# Side-chain requirements of a minibinder against a Pedobacter LytTR-type protein

The target is an HTH LytTR-type domain-containing protein from Pedobacter, and the sequence used here may represent a single domain of it.

Target sequence: MQKIILNNELTLSFEPLGKRVRLVVSTTANELVCRKETIKNLTSFLKLEENHLFKGRLQLNKHGDIIELNIQNKPTALISSKDFEQILNNLQ

The starting design is a helical minibinder of 89 residues: NPKISPAAADRAQELFDQSSLPRAIRVARKFGRRHGISEARIERVARKLRRAKSDDYYDVVLEFVIDNGLEEDAFSLFVLQELAREAAQ

Predicted complex (target, then binder):
């Protein structure tokens, strides 16, 4: 299972689900939110310089080489677009 | 506005994604009607549900909920209440 550490409390996990990926934000004790999306659409999300993915309690906002994660309408973490893409490439 | 914990909202999603298609449609219709959403929009989400896999049901209905100006937590709580009502029967 591939993961990106978001901060001292939260991890973003990439769980394979056939042609899709289950993106999970969790603490050590609890899954807080998940969203499912195809690898194709996740890859397309990364193609644009500015982009947005998902609605509700988990949202991804791409700004160039950075993806901002909003959890429960709060900007919570920044991750590298390159790290995100590398994980997607590894899941294929 | 009642709030639901993140873990409970996530559980609502997990449980809803285990629903049969008829249950998913019934819950979506009930939620839409309770909030005064037009029958045309409700039937559109029902058609989307017929094309989806069950593990996407929550996300399909969530898009409908958000697009009609409603809150995810209201839908998550409604799901838990409906599934609890059915389990008690």
């Amino acid at each position: 299972m591939q993961k990106i550490i978001l901060n001292n409390e939260l991890t973003l996990s990439f769980e394979p689900l056939g042609k899709r990926v289950r993106l999970v934000v969790s603490t050590t004790a609890n899954e807080l939110v998940c969203r499912k999306e195809t690898i194709k659409n996740l890859t397309s999300f990364l193609k644009l310089e500015e982009n947005h993915l998902f609605k509700g309690r988990l949202q991804l906002n791409k700004h160039g080489d950075i993806i901002e994660l909003n959890i429960q309408n709060k900007p919570t973490a920044l991750i590298s677009s390159k790290d995100f893409e590398q994980i997607l490439n590894n899941l294929q | 506005n009642p709030k639901i914990s993140p873990a409970a909202a996530d559980r609502a999603q997990e449980l809803f994604d285990q629903s049969s298609l008829p249950r998913a449609i019934r819950v979506a219709r009930k939620f839409g009607r309770r909030h005064g959403i037009s029958e045309a929009r409700i039937e559109r989400v029902a058609r989307k549900l017929r094309r989806a896999k069950s593990d996407d049901y929550y996300d399909v209905v969530l898009e409908f909920v958000i697009d009609n100006g409603l809150e995810e937590d209201a839908f998550s709580l409604f799901v838990l209440q409906e599934l609890a009502r059915e389990a008690a029967q």

The site on the target comprises Arg20 and the stretch from Leu32 to Lys36, which lie in strands, together with the loop residues Glu31, Phe54 to Arg57, and Gln72. The binder approaches it with helices 1, 4 and 5. None of these binders has been made or assayed, and all structures and outcomes are computed. Each variant is built from, and compared with, the working design, meaning the best design up to that point.

## D10L

Binder Asp10, in helix 1, rests against target Glu31 and Leu32. When it becomes leucine, predicted binding is improved. Leu10 still contacts Glu31, and the likely gain is relief from the repulsion between neighbouring carboxylates. The edit enters the working design.

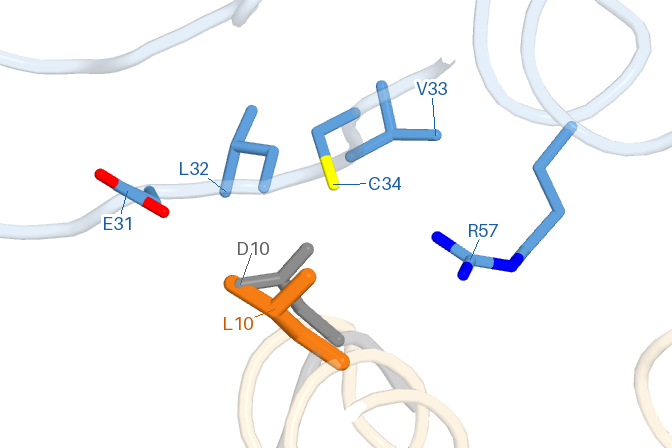
D10L, with the old side chain in gray, the new one in orange, and target residues including Glu31, Leu32 and Val33 in blue. Throughout, dashed lines are the polar contacts of just the one model drawn; the text follows the consensus of the predictions, so the two can differ.

## D59Q and S76D

This variant changes binder Asp59 in helix 4, which grazes target Arg35 and Lys36, and binder Ser76 in helix 5, which has no stable contact. Together the edits are predicted to be strongly beneficial. Gln59 lies against Arg35 and hydrogen bonds to the Lys36 backbone, while Asp76 forms a salt bridge with target Arg57. Either could explain the gain, and this variant cannot separate them. Both are carried forward.

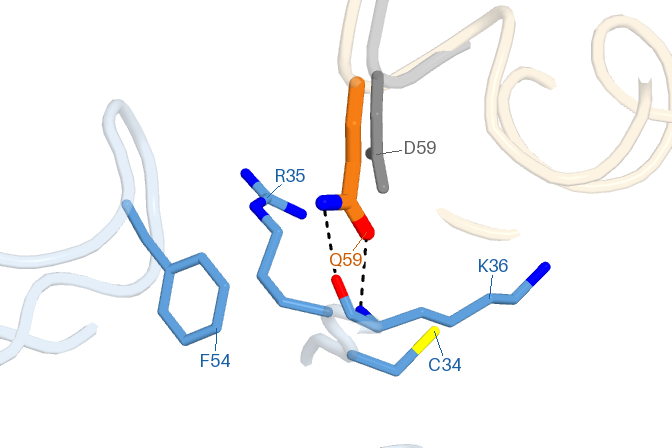
D59Q beside target Cys34, Arg35, Lys36 and Phe54.

## E14R

Binder Glu14, in helix 1, makes no lasting contact with the target. Reversing its charge with arginine leaves predicted binding essentially unchanged. Arg14 finds no partner either, which probably explains the indifference, and the working design keeps glutamate.

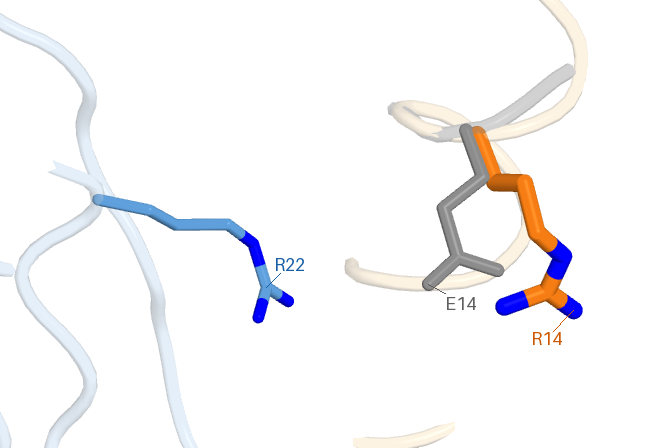
E14R shown with target Arg22.

## L62M

Methionine replaces binder Leu62, a helix 4 residue in marginal contact with target Arg35 and Lys55. The variant comes out behind in the prediction and is dropped. Met62 has no persistent target contact, but so small a difference explains little. The branched leucine may better support the binder's own packing.

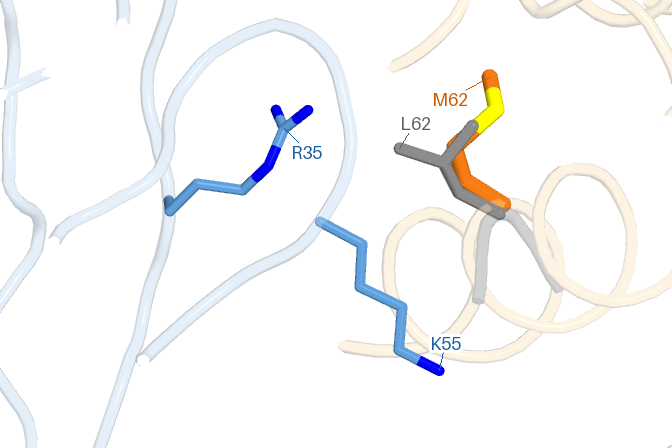
L62M near target Arg35 and Lys55.

## E72D

Binder Glu72, in helix 5, lies against target Gly56 and Arg57, forming a salt bridge with the arginine and a hydrogen bond to its backbone. Shortening it to aspartate is computed to be highly unfavorable. The binder adopts a different pose, in which Asp72 contacts and hydrogen bonds with target Lys36. Since the charge is conserved, the shorter side chain presumably cannot reach its partners in the loop. Glu72 stays.

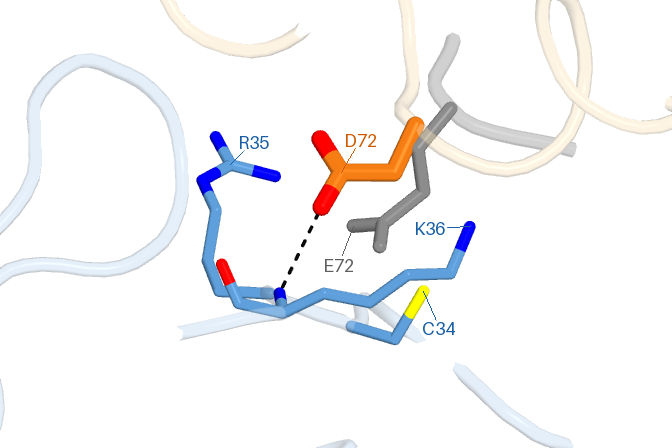
E72D, with the old binder laid onto the new pose, beside target Cys34, Arg35 and Lys36.

## D56A

Binder Asp56, in helix 4, forms a salt bridge with target Arg20. Truncation to alanine is predicted to be neutral. Ala56 only brushes Arg20, suggesting that the bridge contributes little, as is common for ion pairs that compete with water. The edit is not adopted.

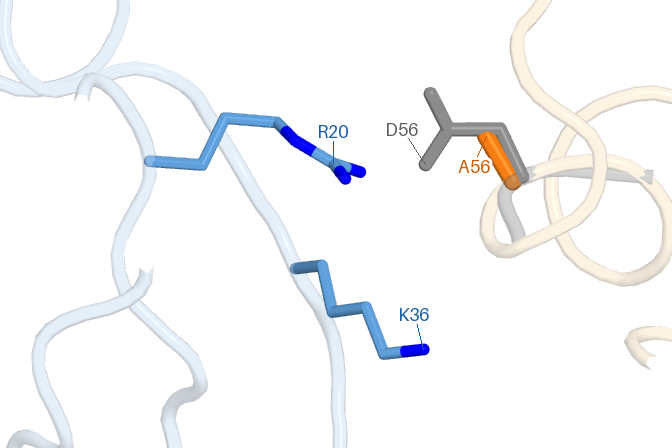
D56A with target Arg20 and Lys36.

## E72W

Tryptophan now replaces binder Glu72, the acid that meets the target loop at Gly56 and Arg57. Predicted binding is greatly reduced. Trp72 lies against target Gly56, Arg57 and Asn73, and binder Ala9 and Leu10 gain contacts with target Arg57 and Cys34, respectively. The salt bridge and backbone hydrogen bond are gone, however, and added packing apparently cannot replace them. The working design retains Glu72.

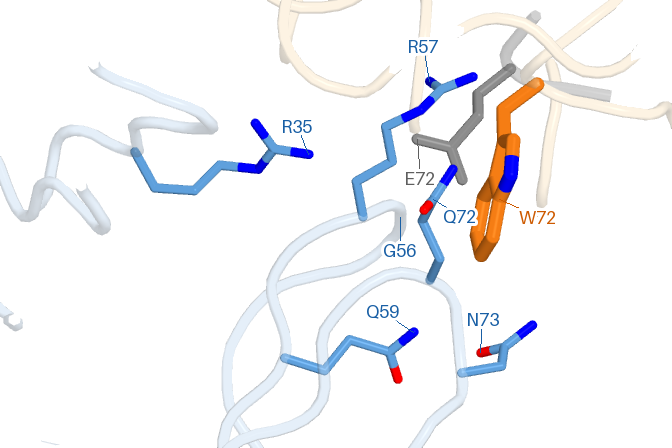
E72W among target residues including Arg35, Gly56, Arg57 and Asn73.

## A9R

Binder Ala9, in helix 1, makes only slight contact with target Arg57. Arginine at this position is expected to hurt considerably. Arg9 presses against Arg57, bringing like charges together, and binder Gln13 loses its hydrogen bond to the target Cys34 backbone. Crowding, possibly compounded by repulsion, is a plausible cause, and alanine is kept.

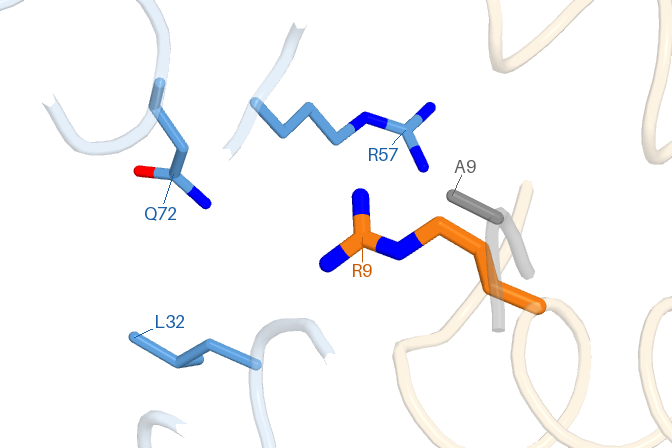
A9R beside target Leu32, Arg57 and Gln72.

## L10V

In the working design, binder Leu10 contacts target Glu31, Leu32 and Val33. A valine variant comes out about level in the prediction. Val10 keeps Glu31 and Leu32 but no longer reaches Val33, so the exact size of the nonpolar side chain seems to matter little. Leu10 remains.

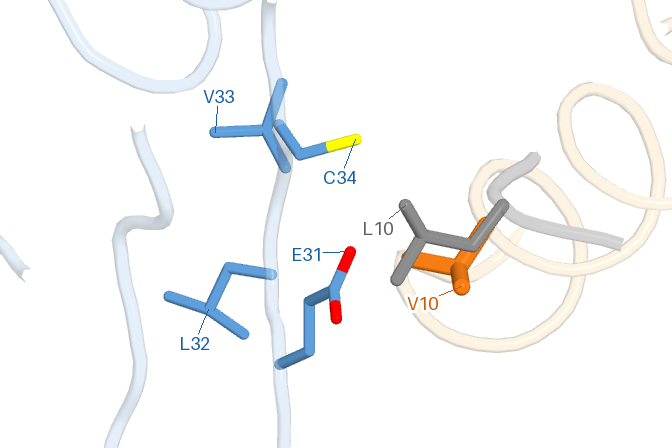
L10V along target Glu31, Leu32, Val33 and Cys34.

## D17N

Binder Asp17, in helix 1, forms a salt bridge with target Lys36. Its conversion to asparagine is predicted to be deleterious. Asn17 scarcely reaches the lysine, and the hydrogen bond from binder Gln13 to target Cys34 also disappears. Because asparagine is similar in size, the missing charge is the likeliest cause. The edit is discarded.

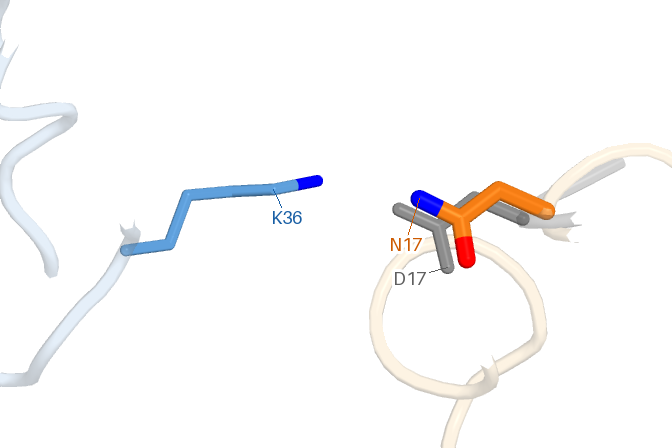
D17N opposite target Lys36.

## L10D

This edit returns binder Leu10, which lies along target Glu31, Leu32 and Val33, to the original aspartate. The variant falls far behind in the prediction. Asp10 retains only the Glu31 contact and again places like charges together. This supports the inference that the patch prefers a nonpolar partner to an acid, and leucine is kept.

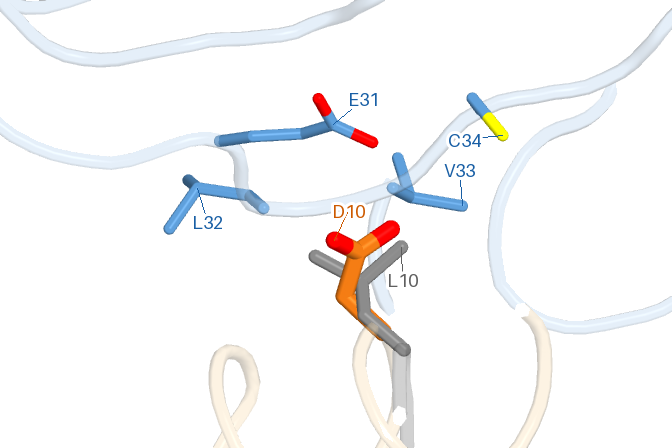
L10D with target Glu31, Leu32, Val33 and Cys34.

## E63K

Binder Glu63, in helix 4, rests against target Lys55. With lysine in its place, predicted binding is about the same. Lys63 has only glancing contact with Lys55, and the flexible side chains may simply avoid each other. The working design is left as it is.

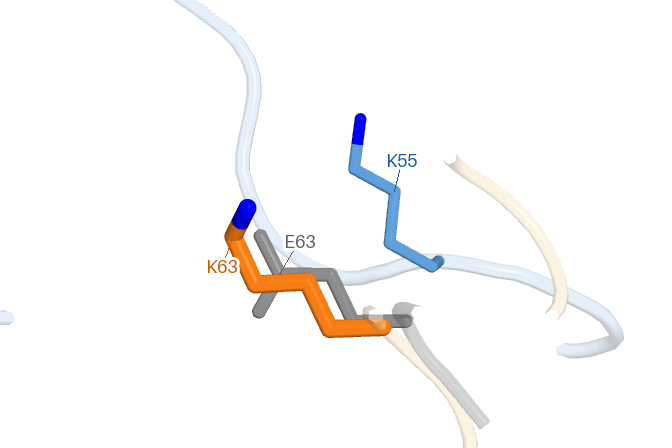
E63K next to target Lys55.

## Q59D

Binder Gln59 contacts target Arg35 and hydrogen bonds to the backbone of target Lys36. Restoring aspartate, with binder Asp76 still present, is computed to be strongly unfavorable. Asp59 forms a salt bridge with Arg35, binder Asp55 gains a backbone hydrogen bond to target Arg20, and binder Leu10 reaches target Cys34, yet these do not compensate. Glutamine's longer reach and its bond to the backbone probably matter more than charge pairing. Gln59 is retained, and this variant isolates its value, although that of Asp76 remains unresolved.

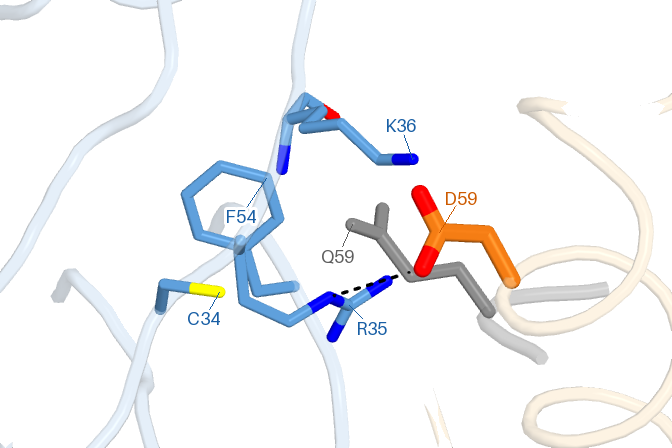
Q59D near target Cys34, Arg35, Lys36 and Phe54.

## D17E

Binder Asp17, the salt bridge partner of target Lys36, is lengthened to glutamate. The edit is expected to help. Glu17 keeps the bridge, while binder Gln13 loses its hydrogen bond to target Cys34. The contacts alone do not explain the gain, though the extra methylene may allow a more relaxed ion pair. Glu17 joins the working design.

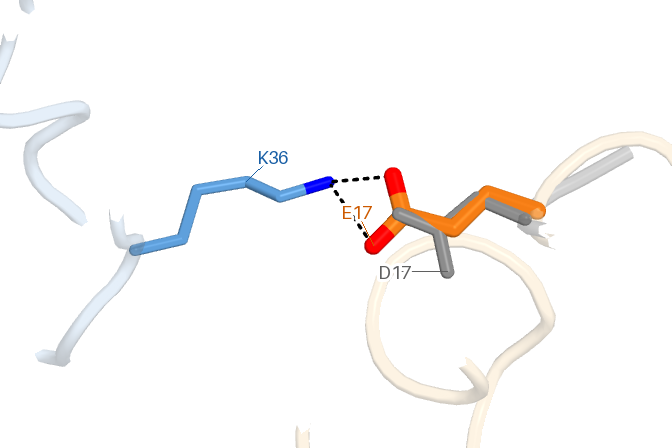
D17E facing target Lys36.

## A9Q

Glutamine replaces binder Ala9, which sits at the edge of contact with target Arg57. Predicted binding is sharply reduced. Gln9 lies against Arg57, and binder Glu72 gains contact with target Gly56. Since an uncharged side chain also fares poorly, bulk beside Arg57 is a better shared explanation for the position 9 results than charge. Ala9 stays.

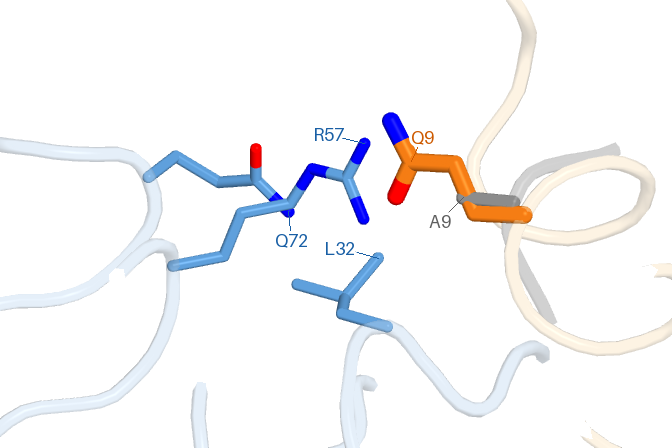
A9Q with target Leu32, Arg57 and Gln72.

## D56T

Binder Asp56, paired with target Arg20, is changed to threonine. The effect is computed to be neutral. Thr56 lightly touches target Arg20 and Lys36. Elsewhere, binder Gln13 regains its bond to target Cys34, binder Lys53 and Asp55 settle against Arg20 and Lys36, respectively, and binder Glu72 loses a salt bridge with target Arg35. These shifts may offset one another, but as with alanine, the Asp56 bridge appears dispensable. The edit is not carried forward.

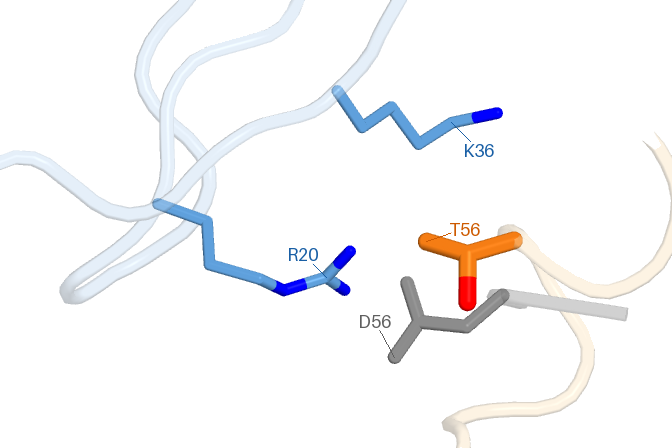
D56T beside target Arg20 and Lys36.

## Y58Q

Binder Tyr58, in helix 4, has only faint contact with target Arg35 and Arg57. Substituting glutamine is predicted to be severely deleterious. Gln58 makes no stable target contact, a change too small to account for the result. The aromatic ring may instead brace the helices that present the interface. Tyrosine is retained.

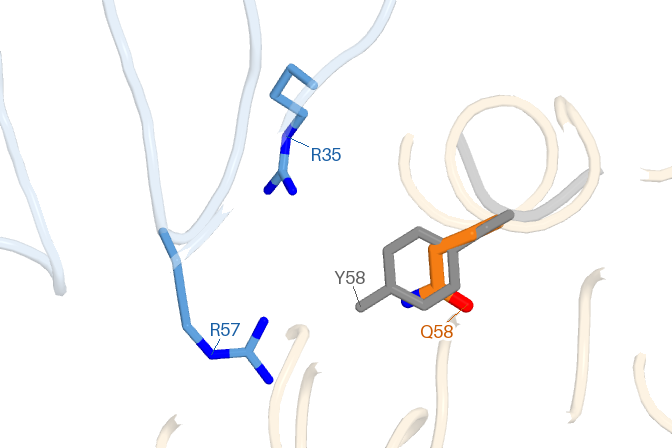
Y58Q near target Arg35 and Arg57.

## The final design: D10L, D17E, D59Q and S76D

The best design overall comes out far ahead of the start in the prediction, and its interface is modelled with confidence.

Final sequence: NPKISPAAALRAQELFEQSSLPRAIRVARKFGRRHGISEARIERVARKLRRAKSDDYYQVVLEFVIDNGLEEDAFDLFVLQELAREAAQ

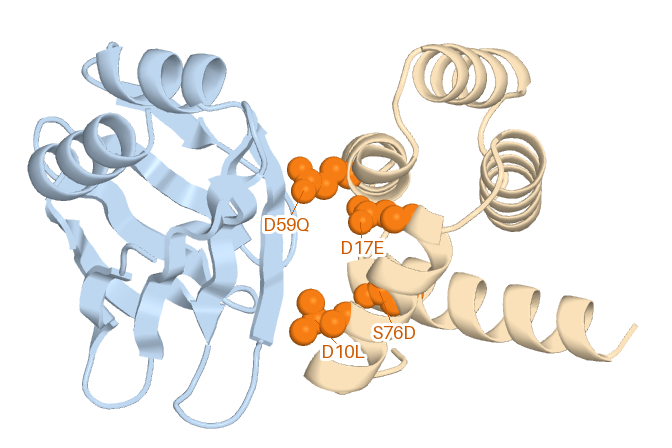
The final complex, with the target in pale blue, the binder in pale orange, and side chains that differ from the start as orange spheres.

The predictions favor a binder that meets this largely basic site with polar side chains of sufficient reach. Binder position 72 calls for glutamate, which engages both the charge and the backbone of target Arg57, and neither aspartate nor tryptophan substitutes for it. Position 59 favors glutamine bonded to the target Lys36 backbone, while position 17 favors an acid, preferably glutamate, against that lysine's side chain. Binder Asp55 and Asp67 pair with target Arg20 and Lys55, respectively, and binder Asp73 and Asp76 with target Arg57, but their individual contributions are untested.

Acid is disfavored at binder position 10, where leucine or valine suits the patch around target Glu31 and Leu32. The predictions also favor keeping Tyr58 and Leu62 of the binder despite their sparse contacts, whereas positions 14, 56 and 63 tolerate the edits tried. Binder position 9 is best left small, avoiding long side chains, charged or neutral, beside target Arg57.